Biochemist: The target is an ATP-binding protein from Streptomyces: MHHPPTVEDHQAHPAEALSRPQKATEARDEASVFLACLHPAPPTPTAQNLLLLVSELVTNARRHAGTVTALHLRADRRQIHVTVDDPSPAHPQDRSPDLSDGAGGIGWPMIRRLARTLTIHPQPGGGKSIHATLPR

The starting design is a 70-residue minibinder: MSRRERRRERRRALKFFREALKDFGHRERGIRTEDEREDLIFKLKTYINNPEFPEDLREDYERLLRKVER

Co-folded model of the target and the binder:
């Protein structure tokens, strides 16, 4: 969804996008559309880090759960927020976002390096959300 | 920025990119779909073009990129 910038005559609301990509390339395409809607445009390093982050998070969700149920992108004045949902359970004793999944070849160290903050939240009815932030 | 701070930043960058290279190598050996291949190519190219990319690792990254593109 591509809209021209609105003239500043309203109370600001965070930019927001919701999608359900099943491939890293699809996630990057959605993130690129989202970035194009931000004003001012984020710096190039921020944009590249978002593309990397959505790629790794979607790859992670596919490896752990076989599917992605949601990719949510939101920006406020200070941060870009990325949430990836998948149906695999979050369990306090499974693994933290800081643990490497080296046996599975998952890029968790990259996710941890890219994200300013990284948290895992269980979802009502099962599944989990992984929430990451980047500086805007 | 002090000389000490620049050296610490260089060391952190080198460590990060070296660890990333190992992970990318593991991913290359596990590629099963064209989407995974395209994604790894994207990441390798993006890392090589990062302003903080350590030149010491350029040849290793480019070698892996050529392998993935083949």
């Amino acid at each position: 969804m591509h809209h021209p910038p609105t003239v500043e005559d309203h109370q600001a609301h965070p930019a927001e996008a919701l999608s359900r990509p099943q491939k890293a390339t699809e996630a990057r395409d959605e993130a690129s559309v989202f970035l194009a809607c931000l004003h001012p445009a984020p710096p190039t390093p921020t944009a590249q880090n978002l593309l990397l982050l959505v790629s790794e998070l979607v790859t992670n969700a596919r490896r752990h759960a076989g599917t992605v149920t949601a990719l949510h992108l939101r920006a406020d004045r200070r941060q870009i927020h990325v949430t990836v949902d998948d149906p695999s359970p979050a369990h306090p004793q499974d693994r933290s976002p800081d643990l490497s999944d080296g046996a599975g070849g998952i890029g968790w160290p990259m996710i941890r390096r890219l994200a300013r903050t990284l948290t895992i939240h269980p979802q009502p009815g099962g599944g989990k959300s992984i929430h990451a932030t980047l500086p805007r | 920025m002090s000389r000490r701070e620049r050296r610490r930043e260089r060391r952190r960058a080198l460590k990060f990119f070296r660890e990333a290279l190992k992970d990318f190598g593991h991913r290359e050996r596990g590629i099963r779909t064209e989407d995974e291949r395209e994604d790894l190519i994207f990441k390798l190219k993006t890392y090589i073009n990062n302003p903080e990319f350590p030149e010491d690792l350029r040849e290793d990254y480019e070698r892996l990129l050529r392998k993935v593109e083949r």

How does it sit?

Structural biologist: All structures and outcomes here are computed, not measured. Two binder helices lie against a mostly helical target surface. On the first, Phe16 meets target Arg113, Asp23 and Phe24 touch target Met110, and Arg27 pairs with target Glu56. On the second, Phe42, Lys43, Thr46 and Tyr47 surround target Leu52, while Asp39 and Lys43 form salt bridges to target Arg28 and Glu56, respectively.

Biochemist: What do D23M, F42E, K43Y and Y47W do?

Structural biologist: The old residues cover the target's Leu51, Leu52 and Met110 and bridge to its Glu56. The design ranks far lower, with no reliable placement. Putting a charge against leucines and removing a salt bridge are plausible causes.

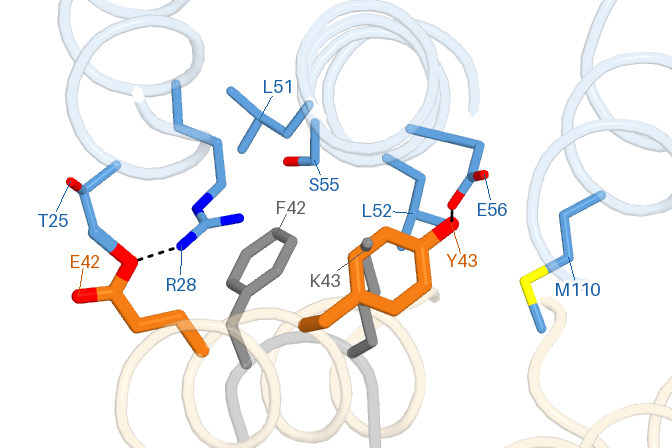
K43Y and F42E near target Arg28, Leu52 and Glu56, with old side chains gray, new ones orange and target residues blue. Dashes in these pictures mark polar contacts in a single prediction; only those that persist from model to model count as bonds in the text.

Biochemist: And A20E, R27K, F42I and K43M?

Structural biologist: Ala20 grazes target Met110, Arg27 and Lys43 pair with target Glu56, and Phe42 covers the target leucines. The set is predicted to be very harmful, and the binder's position becomes uncertain. Poorer pairing with Glu56 may contribute.

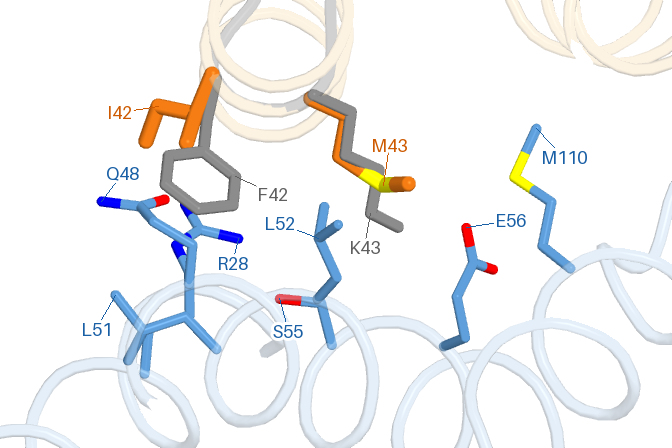
K43M and F42I, overlaid on the earlier pose, near target Leu51, Leu52 and Glu56.

Biochemist: What about D23W with E36Y?

Structural biologist: Asp23 touches target Met110, while Glu36 has no lasting partner. By the model, this design is much less likely to bind and has no convincing pose. Tryptophan may fit poorly, though the mutations cannot be separated.

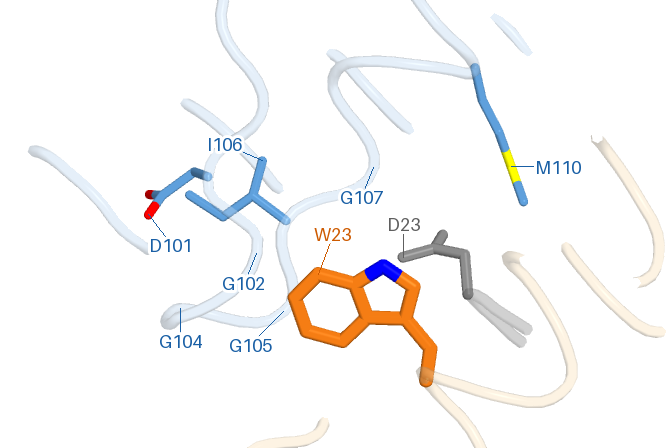
D23W, overlaid on the earlier pose, near target Ile106, Gly107 and Met110.

Biochemist: How do A20L, D35G, D39G and F42K fare?

Structural biologist: Ala20 skims target Met110, Asp35 hydrogen-bonds to target Thr25, and Asp39 and Phe42 engage target Arg28. The mutations are predicted to destabilize the complex greatly, leaving no dependable contacts. Glycines probably loosen the helix, and lysine may repel Arg28.

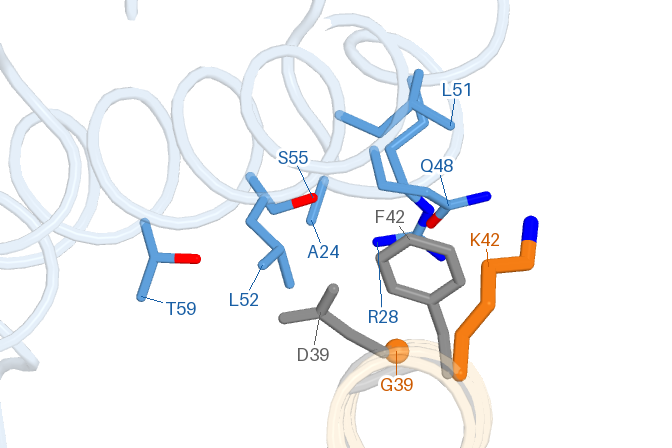
F42K and D39G, overlaid on the earlier pose, near target Ala24, Arg28 and Leu51.

Biochemist: And K15R alone?

Structural biologist: Lys15 has no steady hold on the target, and the swap is predicted to be harmless. Arginine finds no partner either, which may explain it, although contacts appear elsewhere. The starting sequence remains the working design.

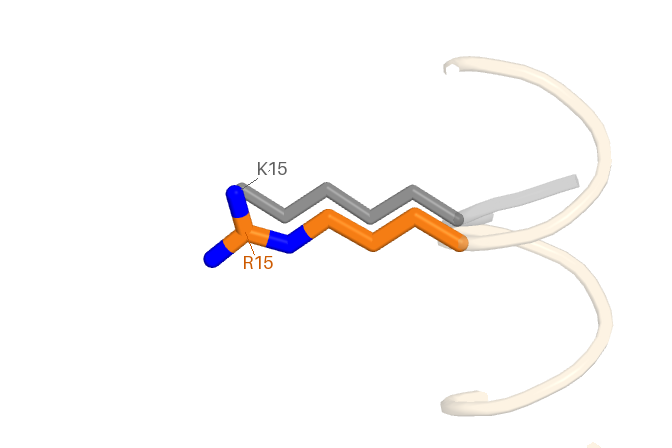
K15R, with no target residue close enough to draw.

Biochemist: What happens with F16E and D23Y?

Structural biologist: Phe16 rests on target Arg113, and Asp23 on target Met110. The pair is predicted to strengthen binding and enters the working design. Glu16 keeps the packing and adds a salt bridge to Arg113. Tyr23 hydrogen-bonds to target Glu56 and lies against target Ile106, Gly107 and Met110. Binder Glu38 also gains a bridge to target Arg28. Both new side chains combine packing with a polar bond, so either could be responsible.

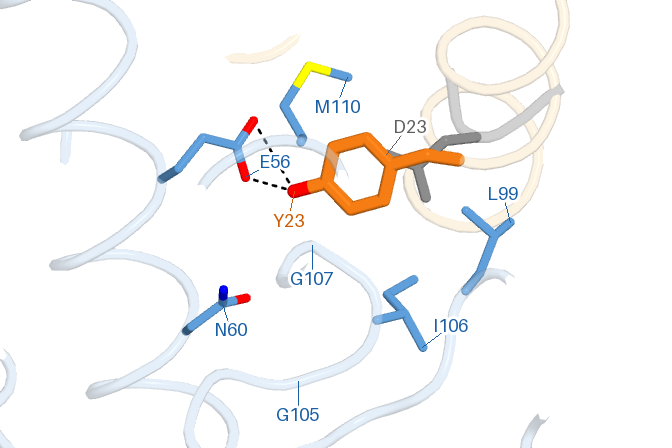
D23Y beside target Glu56, Ile106, Gly107 and Met110.

Biochemist: From there, what about A20Y, E38L, D39E and F42D?

Structural biologist: Ala20 brushes target Met110, and the other three gather around target Arg28. The design ranks far below the working design, without a trustworthy pose. Losing the Glu38 bridge and the Phe42 ring could both matter, as could crowding at position 20.

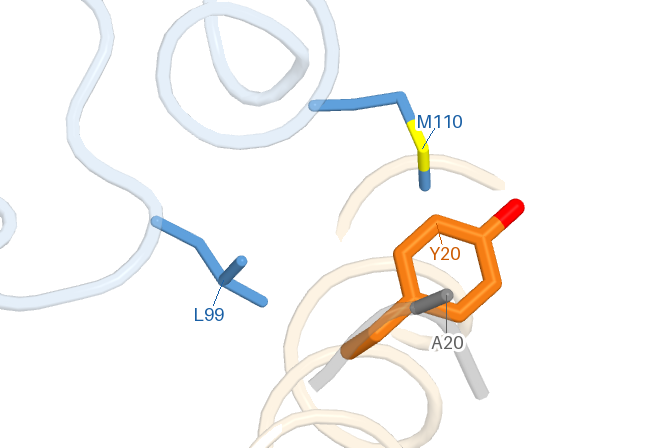
A20Y, overlaid on the earlier pose, near target Leu99 and Met110.

Biochemist: And E38Y by itself?

Structural biologist: Glu38 leans on the target's Thr25 and pairs with its Arg28. The mutation is predicted to weaken binding. Tyrosine only grazes Arg28, suggesting that a neutral ring cannot stand in for the acid.

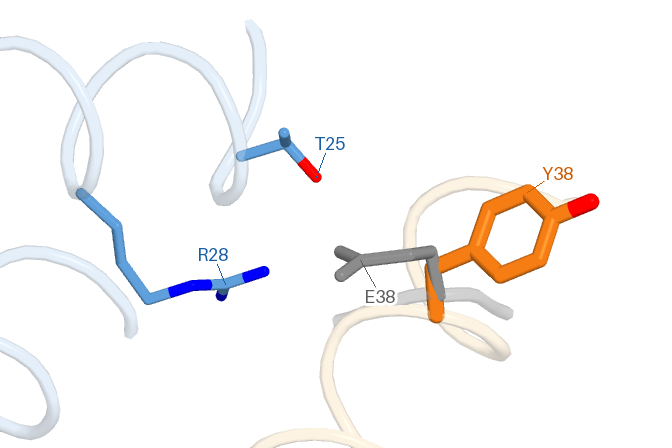
E38Y beside target Thr25 and Arg28.

Biochemist: What does N49S do?

Structural biologist: The binder's Asn49 has no regular partner, and the ranking hardly moves. Serine just reaches target Gln48, so the position seems peripheral. Binder Glu38 loses its contacts without evident cost, which the structure doesn't explain. The mutation is not kept.

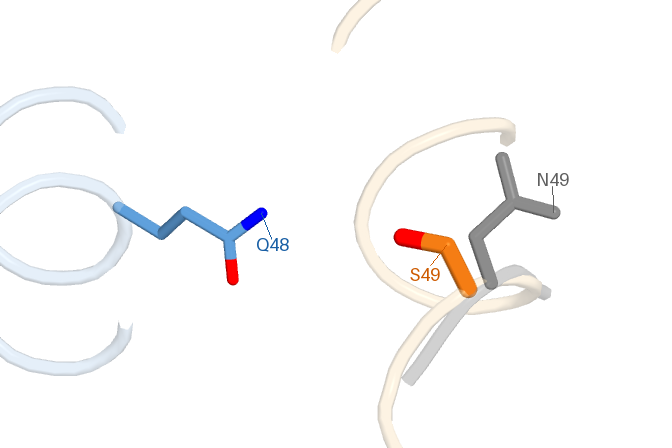
N49S beside target Gln48.

Biochemist: How about R27L, D39L, F42M and K43L?

Structural biologist: Arg27 and Lys43 bridge to target Glu56, while Asp39 and Phe42 meet target Arg28. Binding is predicted to weaken sharply, and no clear pose emerges. The likely problem is that hydrophobic replacements cannot supply the lost salt bridges.

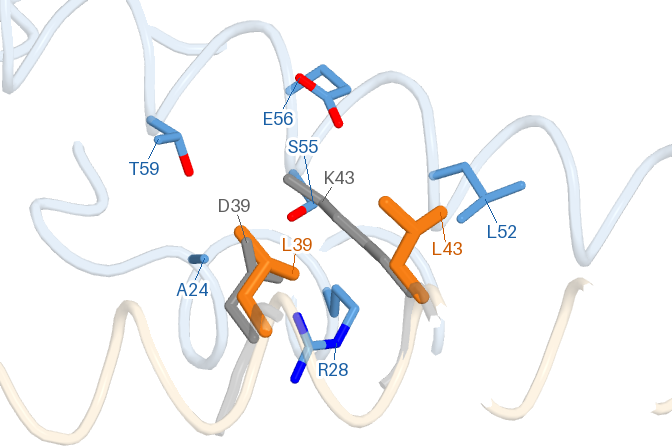
D39L and K43L, overlaid on the earlier pose, near target Arg28, Ser55 and Glu56.

Biochemist: And Y23D with H26E?

Structural biologist: Tyr23 bonds to target Glu56 and, like His26, rests on target Ile106. This design ranks lower. Asp23 scarcely reaches Ile106, and Glu26 has no steady contact. The acids probably give up packing, and Glu56 may repel them.

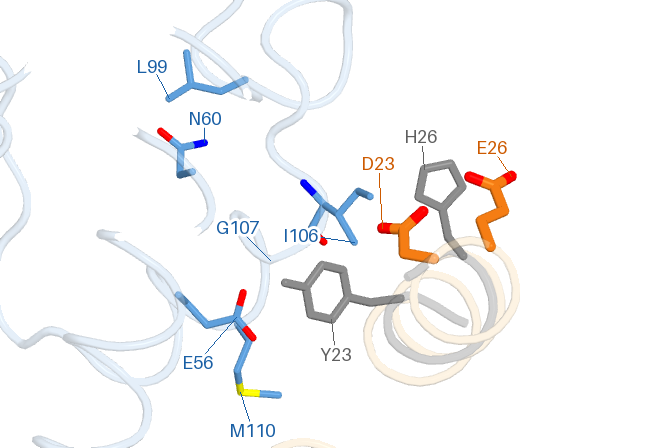
Y23D and H26E near target Glu56, Ile106 and Met110.

Biochemist: What comes of E16I, K22T, E38K and F42W?

Structural biologist: Glu16 and Glu38 pair with target Arg113 and Arg28, Phe42 touches target Arg28 and Leu51, and Lys22 is free. Together the mutations are predicted to be very harmful. The binder shifts: Ile16 meets target Pro109 and Trp42 reaches target Leu52, but both glutamate bridges disappear, as does Tyr23's bond to target Glu56. The new contacts apparently cannot repay those losses.

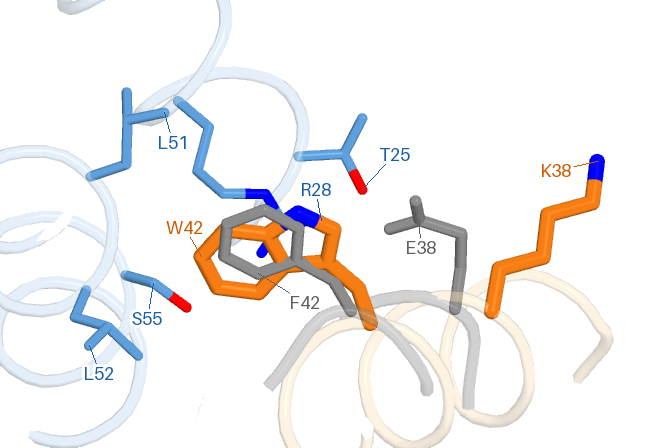
F42W and E38K near target Thr25, Arg28, Leu51 and Leu52.

Biochemist: And E16Y with D39W?

Structural biologist: Glu16 bridges to target Arg113, while Asp39 pairs with the target's Arg28 and hydrogen-bonds to its Ser55. The model finds binding far less likely and cannot settle on a pose. Bulky rings presumably make poor substitutes for acids facing these arginines.

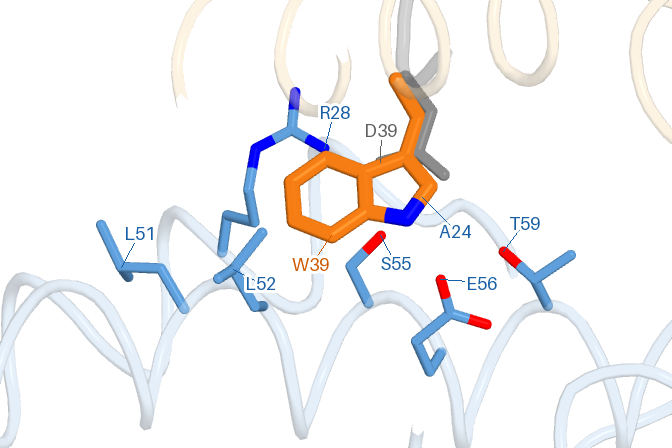
D39W, overlaid on the earlier pose, near target Ala24, Arg28 and Ser55.

Biochemist: What about A20V, Y47L, N50Q and E52D?

Structural biologist: Ala20 only skims target Met110, Tyr47 covers target Leu52 and Met110, and binder loop residues Asn50 and Glu52 lack steady partners. The set is predicted to stabilize the complex and joins the working design. Val20 presses against target Pro109 and Met110, and Leu47 stays on Met110. Gln50 hydrogen-bonds to target Asn49 and Arg113, and Asp52 bridges to Arg113. Although Tyr23 loses some packing, the fuller side chain at position 20 and the engaged loop may outweigh that. No single mutation can be credited.

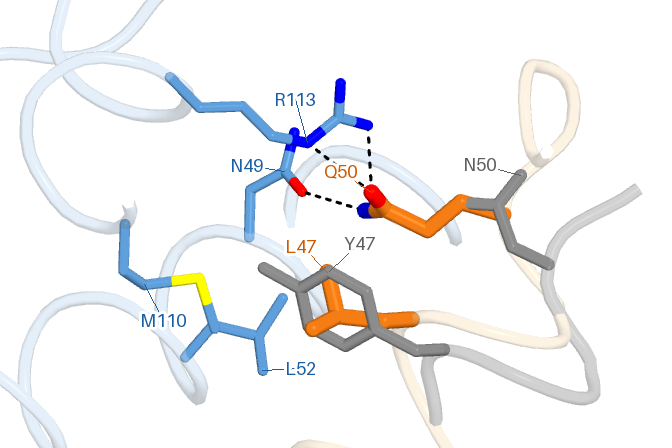
Y47L and N50Q near target Asn49, Leu52, Met110 and Arg113.

Biochemist: How does E19A fare?

Structural biologist: Glu19 forms a salt bridge with target Arg112. Replacing it is predicted to be harmless, though alanine is not carried forward. Ala19 merely brushes target Pro109, so that bridge seems to contribute little.

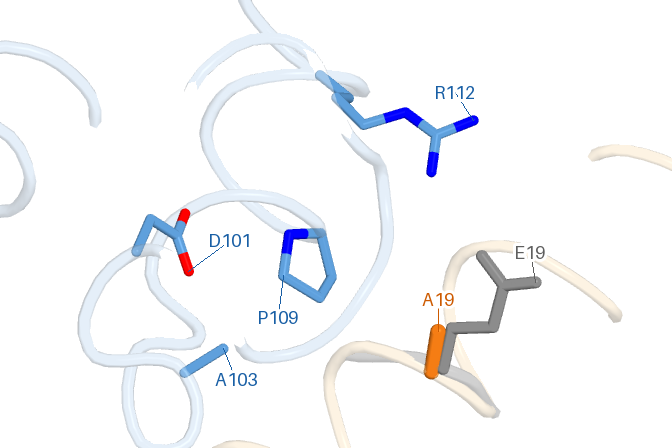
E19A near target Pro109 and Arg112.

Biochemist: And F24L?

Structural biologist: Phe24 lies against target Met110. The mutation is predicted to be helpful and is kept. Leucine itself hardly touches Met110, but Tyr23 regains packing on target Glu56 and Met110, and Leu47 reaches target Leu52. The smaller side chain may let its neighbours settle closer, even though binder Asp35 loses hydrogen bonds to target Ala24 and Thr25.

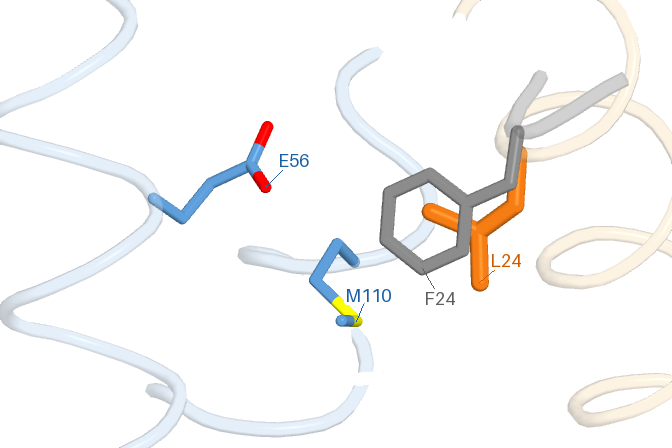
F24L near target Glu56 and Met110.

Biochemist: What does E19M do?

Structural biologist: In this working design, Glu19 just grazes target Pro109. The ranking is about the same, so glutamate stays. Methionine makes equally faint contact, while binder Leu47 and Pro51 lose packing on target Leu52 and Pro45. As with alanine, position 19 appears tolerant.

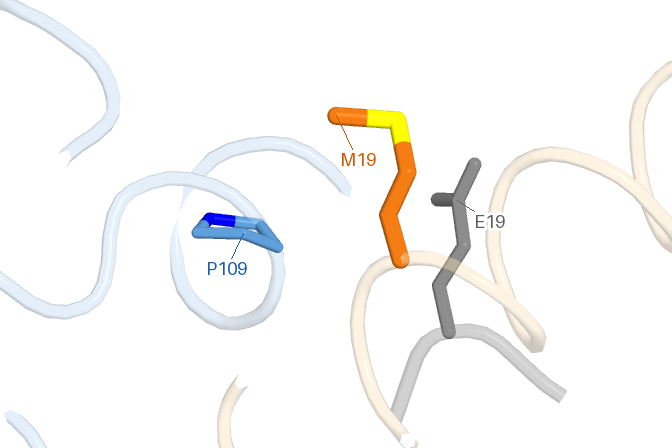
E19M beside target Pro109.

Biochemist: Which design is best overall?

Structural biologist: The one carrying F16E, A20V, D23Y, F24L, Y47L, N50Q and E52D ranks far above the start, with a confidently predicted interface: MSRRERRRERRRALKEFREVLKYLGHRERGIRTEDEREDLIFKLKTLINQPDFPEDLREDYERLLRKVER

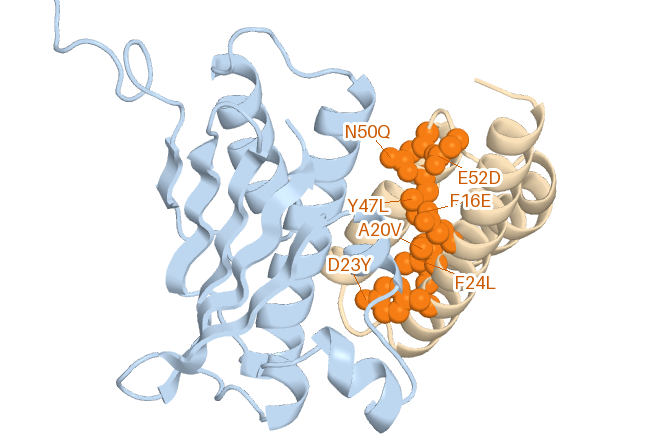
The whole final complex, with the target pale blue, the binder pale orange and side chains that differ from the start as orange spheres.

Biochemist: So what does this target want from a binder?

Structural biologist: The predictions favor a hydrophobic centre bordered by matched charges. Binder Phe42, Thr46 and Leu47 cover the area around target Leu52, while Val20 and Tyr23 cover target Pro109 and Met110. Leucine is preferred over phenylalanine at binder position 24.

Around that centre, target Arg28 is best met by acids at binder positions 38 and 39, and target Glu56 by Arg27, Lys43 and a hydrogen bond from Tyr23. Target Arg113 takes acids at binder positions 16 and 52, a hydrogen bond from Gln50 and packing from Phe17. Binder positions 15, 19 and 49 tolerate the substitutions tried.

The predictions disfavor trading the bridges to Arg28, Glu56 or Arg113 for hydrophobic bulk, placing a charge at binder position 42, or putting glycines in the second helix. Most of those warnings come from combined mutations, so they are firmer as a pattern than for any one residue.